# Fitting an antibody to a DUF2849 protein

An exposed leucine sits at the heart of this site, within reach of all three heavy-chain CDR loops. It belongs to a DUF2849 domain-containing protein from a Pseudomonadota bacterium. All structures and outcomes here are computed, and none has been tested experimentally.

Target: MVPEEIPMARMVITGNRLHDGAVVWRDPDGNWSRDIADAAIYLTGGQLAKDLDAGRLEEASGLIIGVYEVEVESRDSHVAPARLRERIRAGGPTILFA

Starting antibody Fv: VH: EVQLVESGGGLVQPGGSLRLSCAASGFTLSNYGMHWVRQAPGKGLEWVAYISLFLELISYADSVKGRFTISADTSKNTAYLQMNSLRAEDTAVYYCARDKHDNVVGLRRDLAYWGQGTLVTVSS VL: DIQMTQSPSSLSASVGDRVTITCRASQSVGNRVAWYQQKPGKAPKLLIYSTSRLYSGVPSRFSGSRSGTDFTLTISSLQPEDFATYYCQQSDNKYPPTFGQGTKVEIK

Predicted structure:
Amino acid sequence: MVPEEIPMARMVITGNRLHDGAVVWRDPDGNWSRDIADAAIYLTGGQLAKDLDAGRLEEASGLIIGVYEVEVESRDSHVAPARLRERIRAGGPTILFA
Amino acid sequence: EVQLVESGGGLVQPGGSLRLSCAASGFTLSNYGMHWVRQAPGKGLEWVAYISLFLELISYADSVKGRFTISADTSKNTAYLQMNSLRAEDTAVYYCARDKHDNVVGLRRDLAYWGQGTLVTVSS
Amino acid sequence: DIQMTQSPSSLSASVGDRVTITCRASQSVGNRVAWYQQKPGKAPKLLIYSTSRLYSGVPSRFSGSRSGTDFTLTISSLQPEDFATYYCQQSDNKYPPTFGQGTKVEIK
């Protein structure tokens, strides 16, 4: 017997912009957004690994640093990081530029 | 080829019930967000409901909360909209729609795939 | 909820004309606006997402832009197949998504 419904961890990709340190999230088009609501949520480990590799190339260019995956879950009709540290990162104010 | 086919529309009296189906093919329904969007005759588009089994999210427009229930049956690759306590203002063509992204899920509602629609008429 | 106020409600134009349709969000939505085309008796078709990104297979005469909370769909040279109704749509941080009321583009 093979299980048909295996729970998959829901993952997003995050990092920080080098020039201002802002927490950013990779969107489905490969751009970086300050709003986690724009994040791509990965269905498979293969696509996640491919886009993590792309993010590492952007680390080498110095525009984005600290690229890694974060698990998310549903909370009150929206998606939020599963771990408190990452919820604080996603929900905290970022540096405002005026 | 992604395809969405709605069915179950028809004529129903006020206070009645109707269940719409959205049969999906070319993708696994449980991996994507599915929407119902309606359009009253001669009027604009109104979002109605959303389900994502992958994200464990369900949401409704205020105008239908408590009366409509969105669900999915993964074994049939089909989403449903159970409509109870129907009113004249629920008269519309009901479309099901899916997000544009194939290998990822976004929270944005960029609705690239639409069915042909099914007409619901609520009238005495 | 975020309201999308679309203008004009309708317009008449000739083939080859430049057509501009605007949509104003009641509050900031970032770049989270899509545009749809709908012909009578048909489902809407996605034209543009994320304000200015052209969906696959959409002709390059369609473009989108933003200034603050004002969003614009432009058809640079109107073609016979472009006579349709156009809708903007937002999906900001809050549920639910909302549509503009539509702009009907008619032949002059």

Numbering runs sequentially along each chain. The leucine is target L43, with I41 and R10 nearby and an acidic patch of D29, D35 and D38 further along. Each candidate is compared with the template, the best design so far.

## The acidic patch and the I41 surface

Problem: Does heavy-chain K100D + N103T with light-chain R32K show enhanced predicted affinity over the template?

Solution: No, greatly diminished. In the template, K100 forms a salt bridge with target D29, R32 pairs with target D35 and D38, and N103 rests on target Q47. The candidate has no reliable pose. Aspartate facing D29 plausibly turns attraction into repulsion, though the swaps cannot be separated.

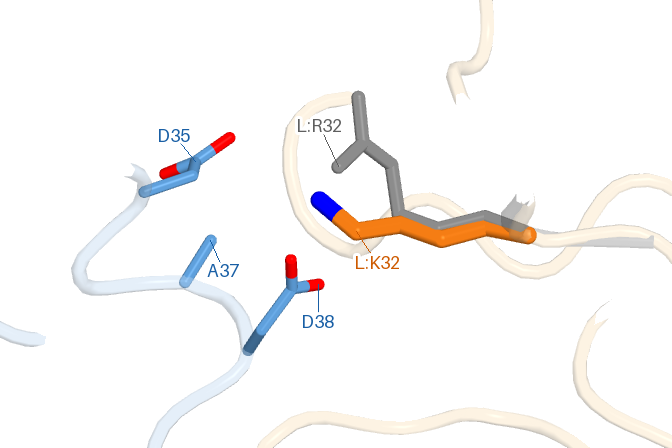
Light-chain R32K is overlaid on the earlier pose near target D35 and D38, with the old side chain gray, the new one orange and target residues blue. Throughout, dashed lines are the polar contacts of just the one model drawn; the description keeps to bonds found in a majority of the models.

Problem: Is the antibody predicted to bind better with heavy-chain F54D + L57Q + H101Y?

Solution: No, far worse, and its placement is uncertain. F54 covered target R10, I41 and L43, while L57 met target S77 and H101 met target P28. A small, charged aspartate seems a poor substitute for a ring on that largely greasy surface.

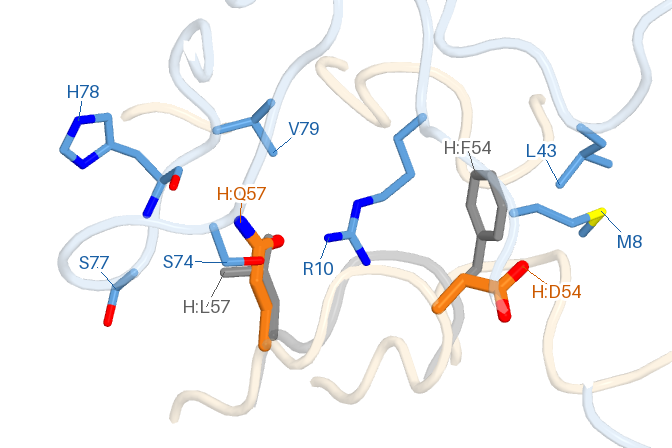
Heavy-chain F54D + L57Q is overlaid on the earlier pose near target R10, L43 and S77.

Problem: Would heavy-chain H101K with light-chain S50H be expected to mature affinity?

Solution: No, predicted affinity erodes. H101 lay against target P28, and S50 only grazed target D29. A bulkier residue at 50 might crowd that edge, but without a dependable pose the cause remains open.

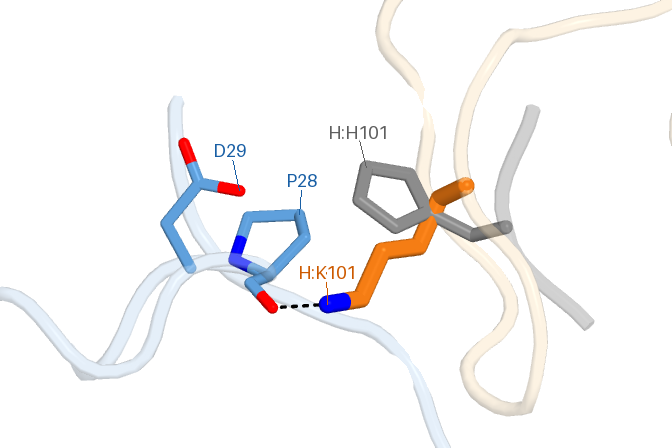
Heavy-chain H101K is shown with target P28 and D29.

Problem: Is heavy-chain L57R + L107K favourable or unfavourable for predicted binding?

Solution: Strongly unfavourable. L57 touched target S77, and L107, in CDR-H3, nestled against target A37 and I41. No convincing pose emerges. Burying lysine against nonpolar groups is costly, which may contribute.

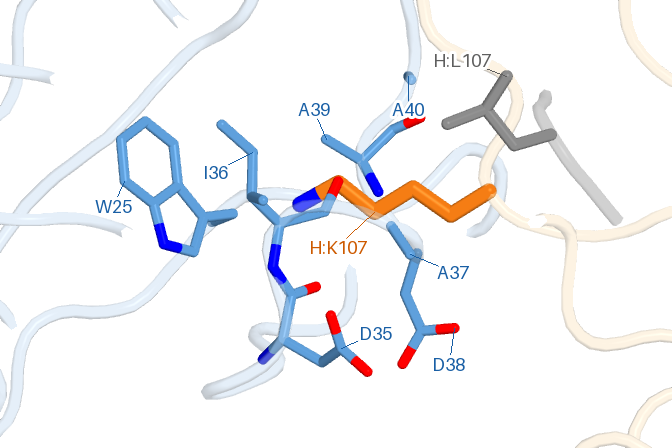
Heavy-chain L107K is overlaid on the earlier pose near target residues D35 through A40.

Problem: Is heavy-chain F54L + H101R a stronger or weaker binder in the model?

Solution: Much weaker, again with no trustworthy pose. Leucine is hydrophobic but lacks the broad face that F54 spreads over target R10, I41 and L43. Position 101, beside target P28, also changes, so blame is uncertain.

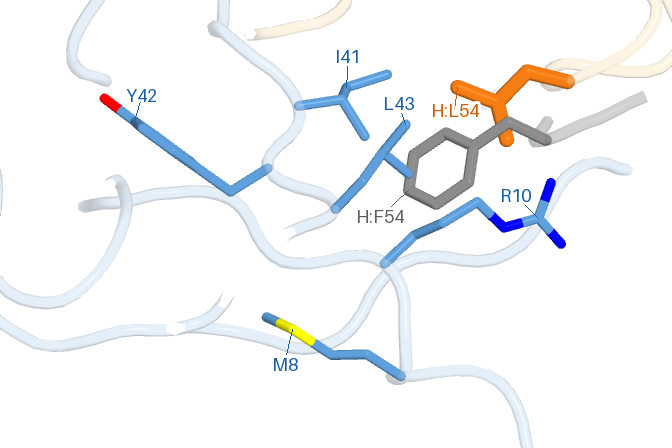
Heavy-chain F54L is shown with target R10, I41 and L43.

## Around P28 and L43

Problem: Does heavy-chain N31A + G106T enhance predicted affinity?

Solution: Yes, and it becomes the template. A31, in CDR-H1, keeps the contact with target L43. G106 merely brushed target P28 and A39, whereas threonine packs against P28. Filling that gap and steadying CDR-H3 could explain the gain, although A31 may share the credit.

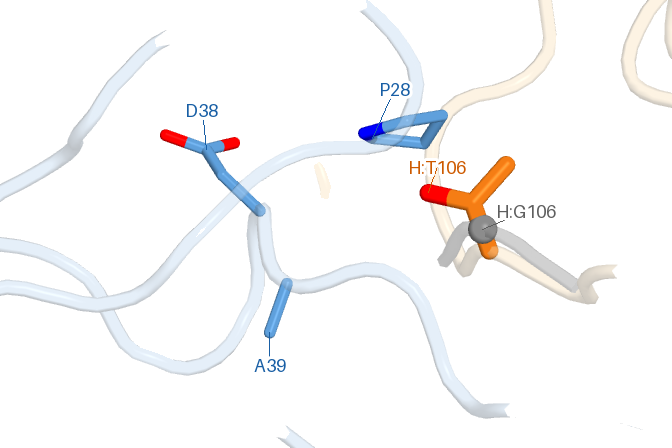
Heavy-chain G106T is shown with target P28, D38 and A39.

Problem: Does the model suggest better binding with heavy-chain T106V + R108I?

Solution: No, about the same, so the template stays. Valine, shaped like threonine, still meets target P28, but I108 gives up arginine's contact with target D38. The pose shifts, breaking the backbone hydrogen bond from heavy-chain N103 to target L43. A salt bridge gained between light-chain R53 and target D29 may compensate.

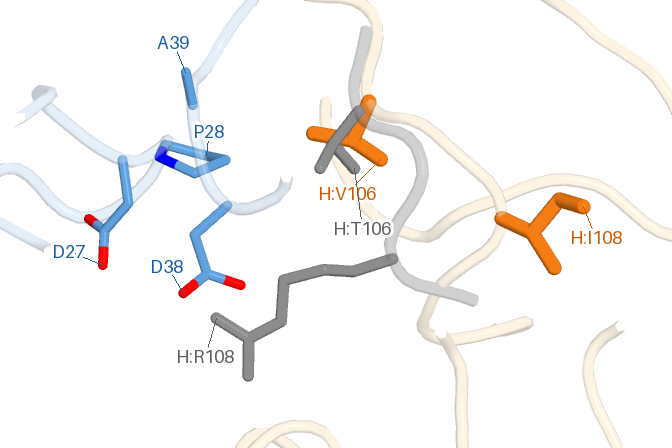
Heavy-chain T106V + R108I is shown with target P28, D38 and A39.

Problem: Would heavy-chain Y32W + L55I count as affinity-maturing in the prediction?

Solution: No, predicted affinity stays flat. W32 still covers target L43, and I55 still meets target I41 but loses the backbone hydrogen bond to target S74. Heavy-chain F54 gains target Y42, while heavy-chain A31 and N103 lose their contacts with L43. Similar chemistry seems to redistribute contacts without improving the fit.

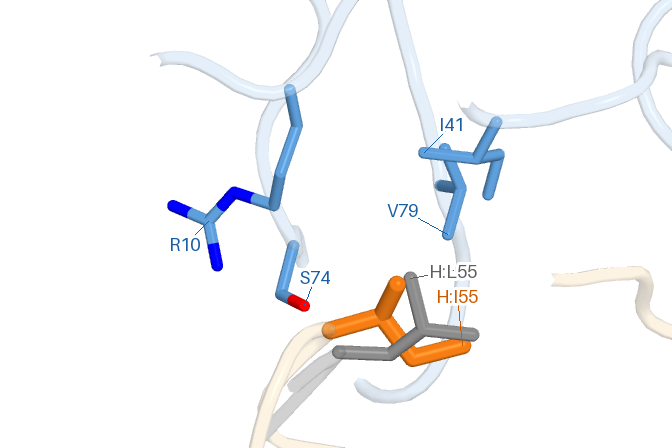
Heavy-chain L55I is shown with target R10, I41 and S74.

## The polar rim

Problem: Is heavy-chain E56S with light-chain R53E favourable or unfavourable for modelled binding?

Solution: Neither; it looks neutral. S56 gives up the salt bridge to target R10, and position 53 loses a faint touch on target N31. The backbone bond from heavy-chain N103 to target L43 also goes. The R10 bridge appears dispensable, perhaps because water competes well for exposed charges.

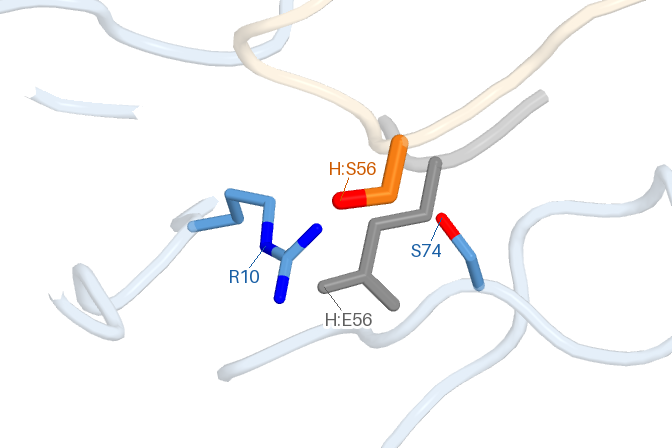
Heavy-chain E56S is shown with target R10 and S74.

Problem: Is heavy-chain A31L + E56Y + L57H predicted to be stronger or weaker than the template?

Solution: Neither, about on par. L31 only skims target L43, and Y56 forfeits the bridge to target R10. Where L57 lay on target S74 and S77, histidine packs on D76 and S77 and hydrogen-bonds to S77. Heavy-chain L55 trades target I41 for S74. Gains and losses may cancel.

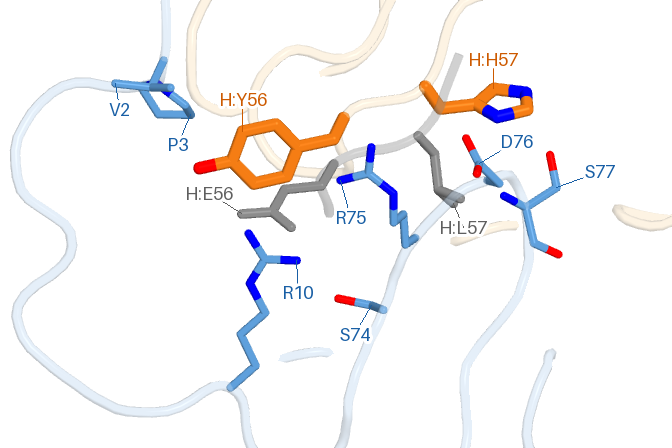
Heavy-chain E56Y + L57H is shown with target R10, S74, D76 and S77.

Problem: Does heavy-chain H101R with light-chain N93L show enhanced computed affinity?

Solution: No, comparable. R101 keeps target P28 and adds a salt bridge to target D29. L93, in CDR-L3, swaps hydrogen bonds to target A37 and D38 for packing on A37 and I95, and heavy-chain N103 loses its backbone bond. Since R101 is tolerated here, F54L becomes the likelier cause of their earlier joint decline.

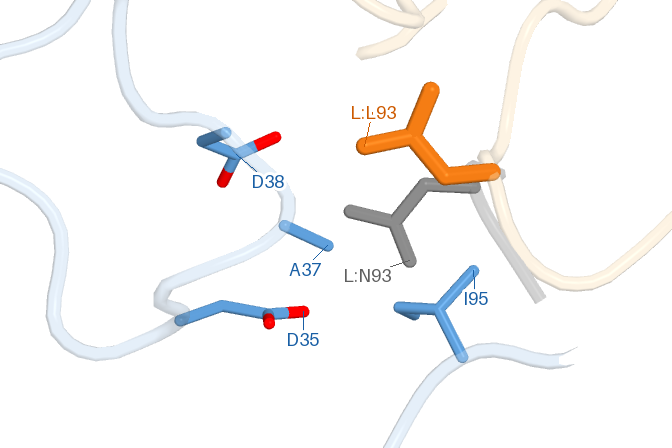
Light-chain N93L is shown with target A37, D38 and I95.

Problem: Is binding predicted to improve with heavy-chain N103Q and light-chain N93S?

Solution: Yes, and both swaps join the template. Q103 retains the backbone bond to target L43 and packing on target Q47. S93 stays against target A37 but sheds asparagine's hydrogen bonds. Elsewhere, heavy-chain V105 packs on target I41, light-chain R53 hydrogen-bonds to target N31, and light-chain D92 comes awkwardly near target D35. The swapped residues' own contacts do not explain the gain; the loops may simply settle better.

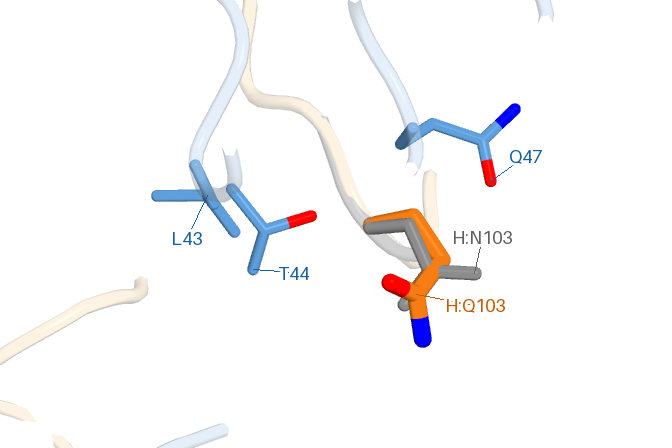
Heavy-chain N103Q is shown with target L43, T44 and Q47.

## CDR-H2 and its neighbours

Problem: Would heavy-chain L55R + L57I be expected to mature affinity?

Solution: No, predicted affinity erodes. L55 held target I41 and S74, and L57 lay on target S74 and S77, but neither replacement keeps a steady contact. The pose shifts, pulling heavy-chain A31 and Y32 off target L43 and breaking heavy-chain F54's bond to target R10. Arginine probably suits neither greasy I41 nor positive R10 nearby.

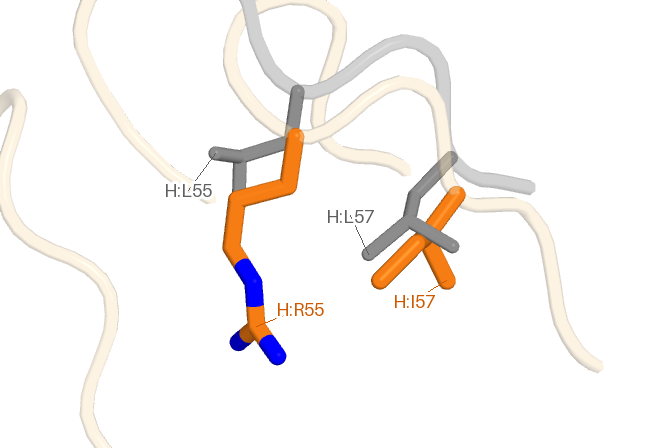
Heavy-chain L55R + L57I is shown with the old binder overlaid on the new pose and no target residue close enough to draw.

Problem: Is heavy-chain F54W + L55F with light-chain R32K favourable or unfavourable for predicted binding?

Solution: Unfavourable. The larger rings preserve the old contacts, and W54 also reaches target I41. However, K32 bridges only to target D38, dropping D35. Heavy-chain R108 loses its bridge to D38, heavy-chain V105 leaves I41, and heavy-chain D110 approaches like-charged target D29. The cost may lie in the acidic patch, though the bulkier rings could contribute.

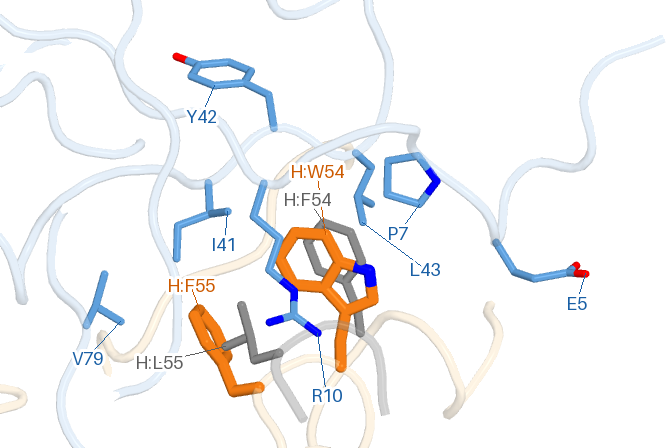
Heavy-chain F54W + L55F is shown with target R10, I41 and L43.

Problem: Is heavy-chain A31L + L57I + L111F a stronger or weaker predicted binder?

Solution: Stronger, and it becomes the template. L31 now spans target P7 as well as L43, and I57 keeps target S74 and S77. Position 111 has no steady target contact before or after, so any effect is probably indirect. Light-chain R53 bridges to target D29, and light-chain D92 leaves target D35. A31L appeared earlier in a neutral candidate, so context seems to matter. Tolerance of I57 points to L55R as the earlier liability.

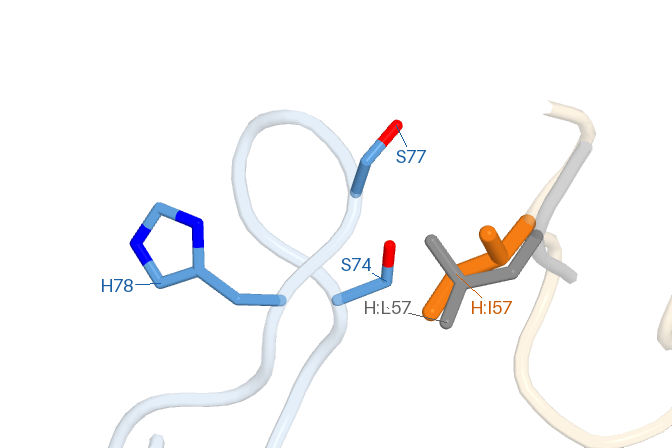
Heavy-chain L57I is shown with target S74, S77 and H78.

## What the target wants

This last template is the best overall, predicted to bind far better than the start, with a moderately confident interface. It carries heavy-chain N31L + L57I + N103Q + G106T + L111F and light-chain N93S.

Final design: VH: EVQLVESGGGLVQPGGSLRLSCAASGFTLSLYGMHWVRQAPGKGLEWVAYISLFLEIISYADSVKGRFTISADTSKNTAYLQMNSLRAEDTAVYYCARDKHDQVVTLRRDFAYWGQGTLVTVSS VL: DIQMTQSPSSLSASVGDRVTITCRASQSVGNRVAWYQQKPGKAPKLLIYSTSRLYSGVPSRFSGSRSGTDFTLTISSLQPEDFATYYCQQSDSKYPPTFGQGTKVEIK

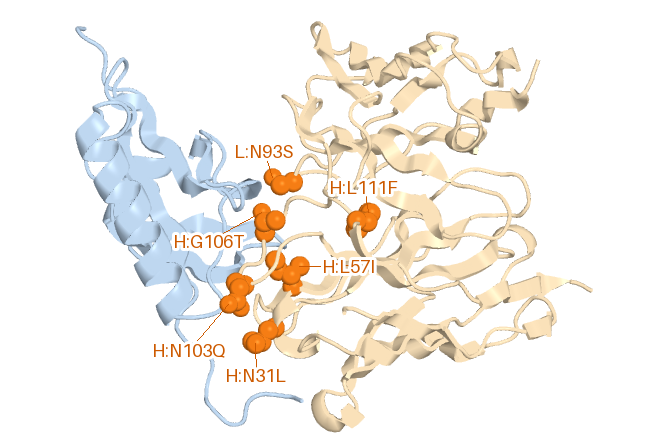
The final complex shows the target in pale blue, the binder in pale orange and side chains changed from the start as orange spheres.

The predictions favor nonpolar cover over target I41 and L43, supplied by heavy-chain L31, Y32, F54, L55 and V105. CDR-H3 holds that stretch through backbone hydrogen bonds from Q103 and V105. A small branched side chain at heavy-chain 106 suits target P28, and threonine also hydrogen-bonds to the target backbone at A37 and A39.

The acidic patch appears to want positive partners: heavy-chain K100 for target D29, and light-chain R32 for target D35 and D38. Heavy-chain 56 and 57 and light-chain 93 look more forgiving.

The predictions discourage losing the ring at heavy-chain 54, charging heavy-chain 55 or 107, making heavy-chain 100 acidic, and shortening light-chain R32 to lysine. Each warning remains an inference, because every candidate combines several swaps.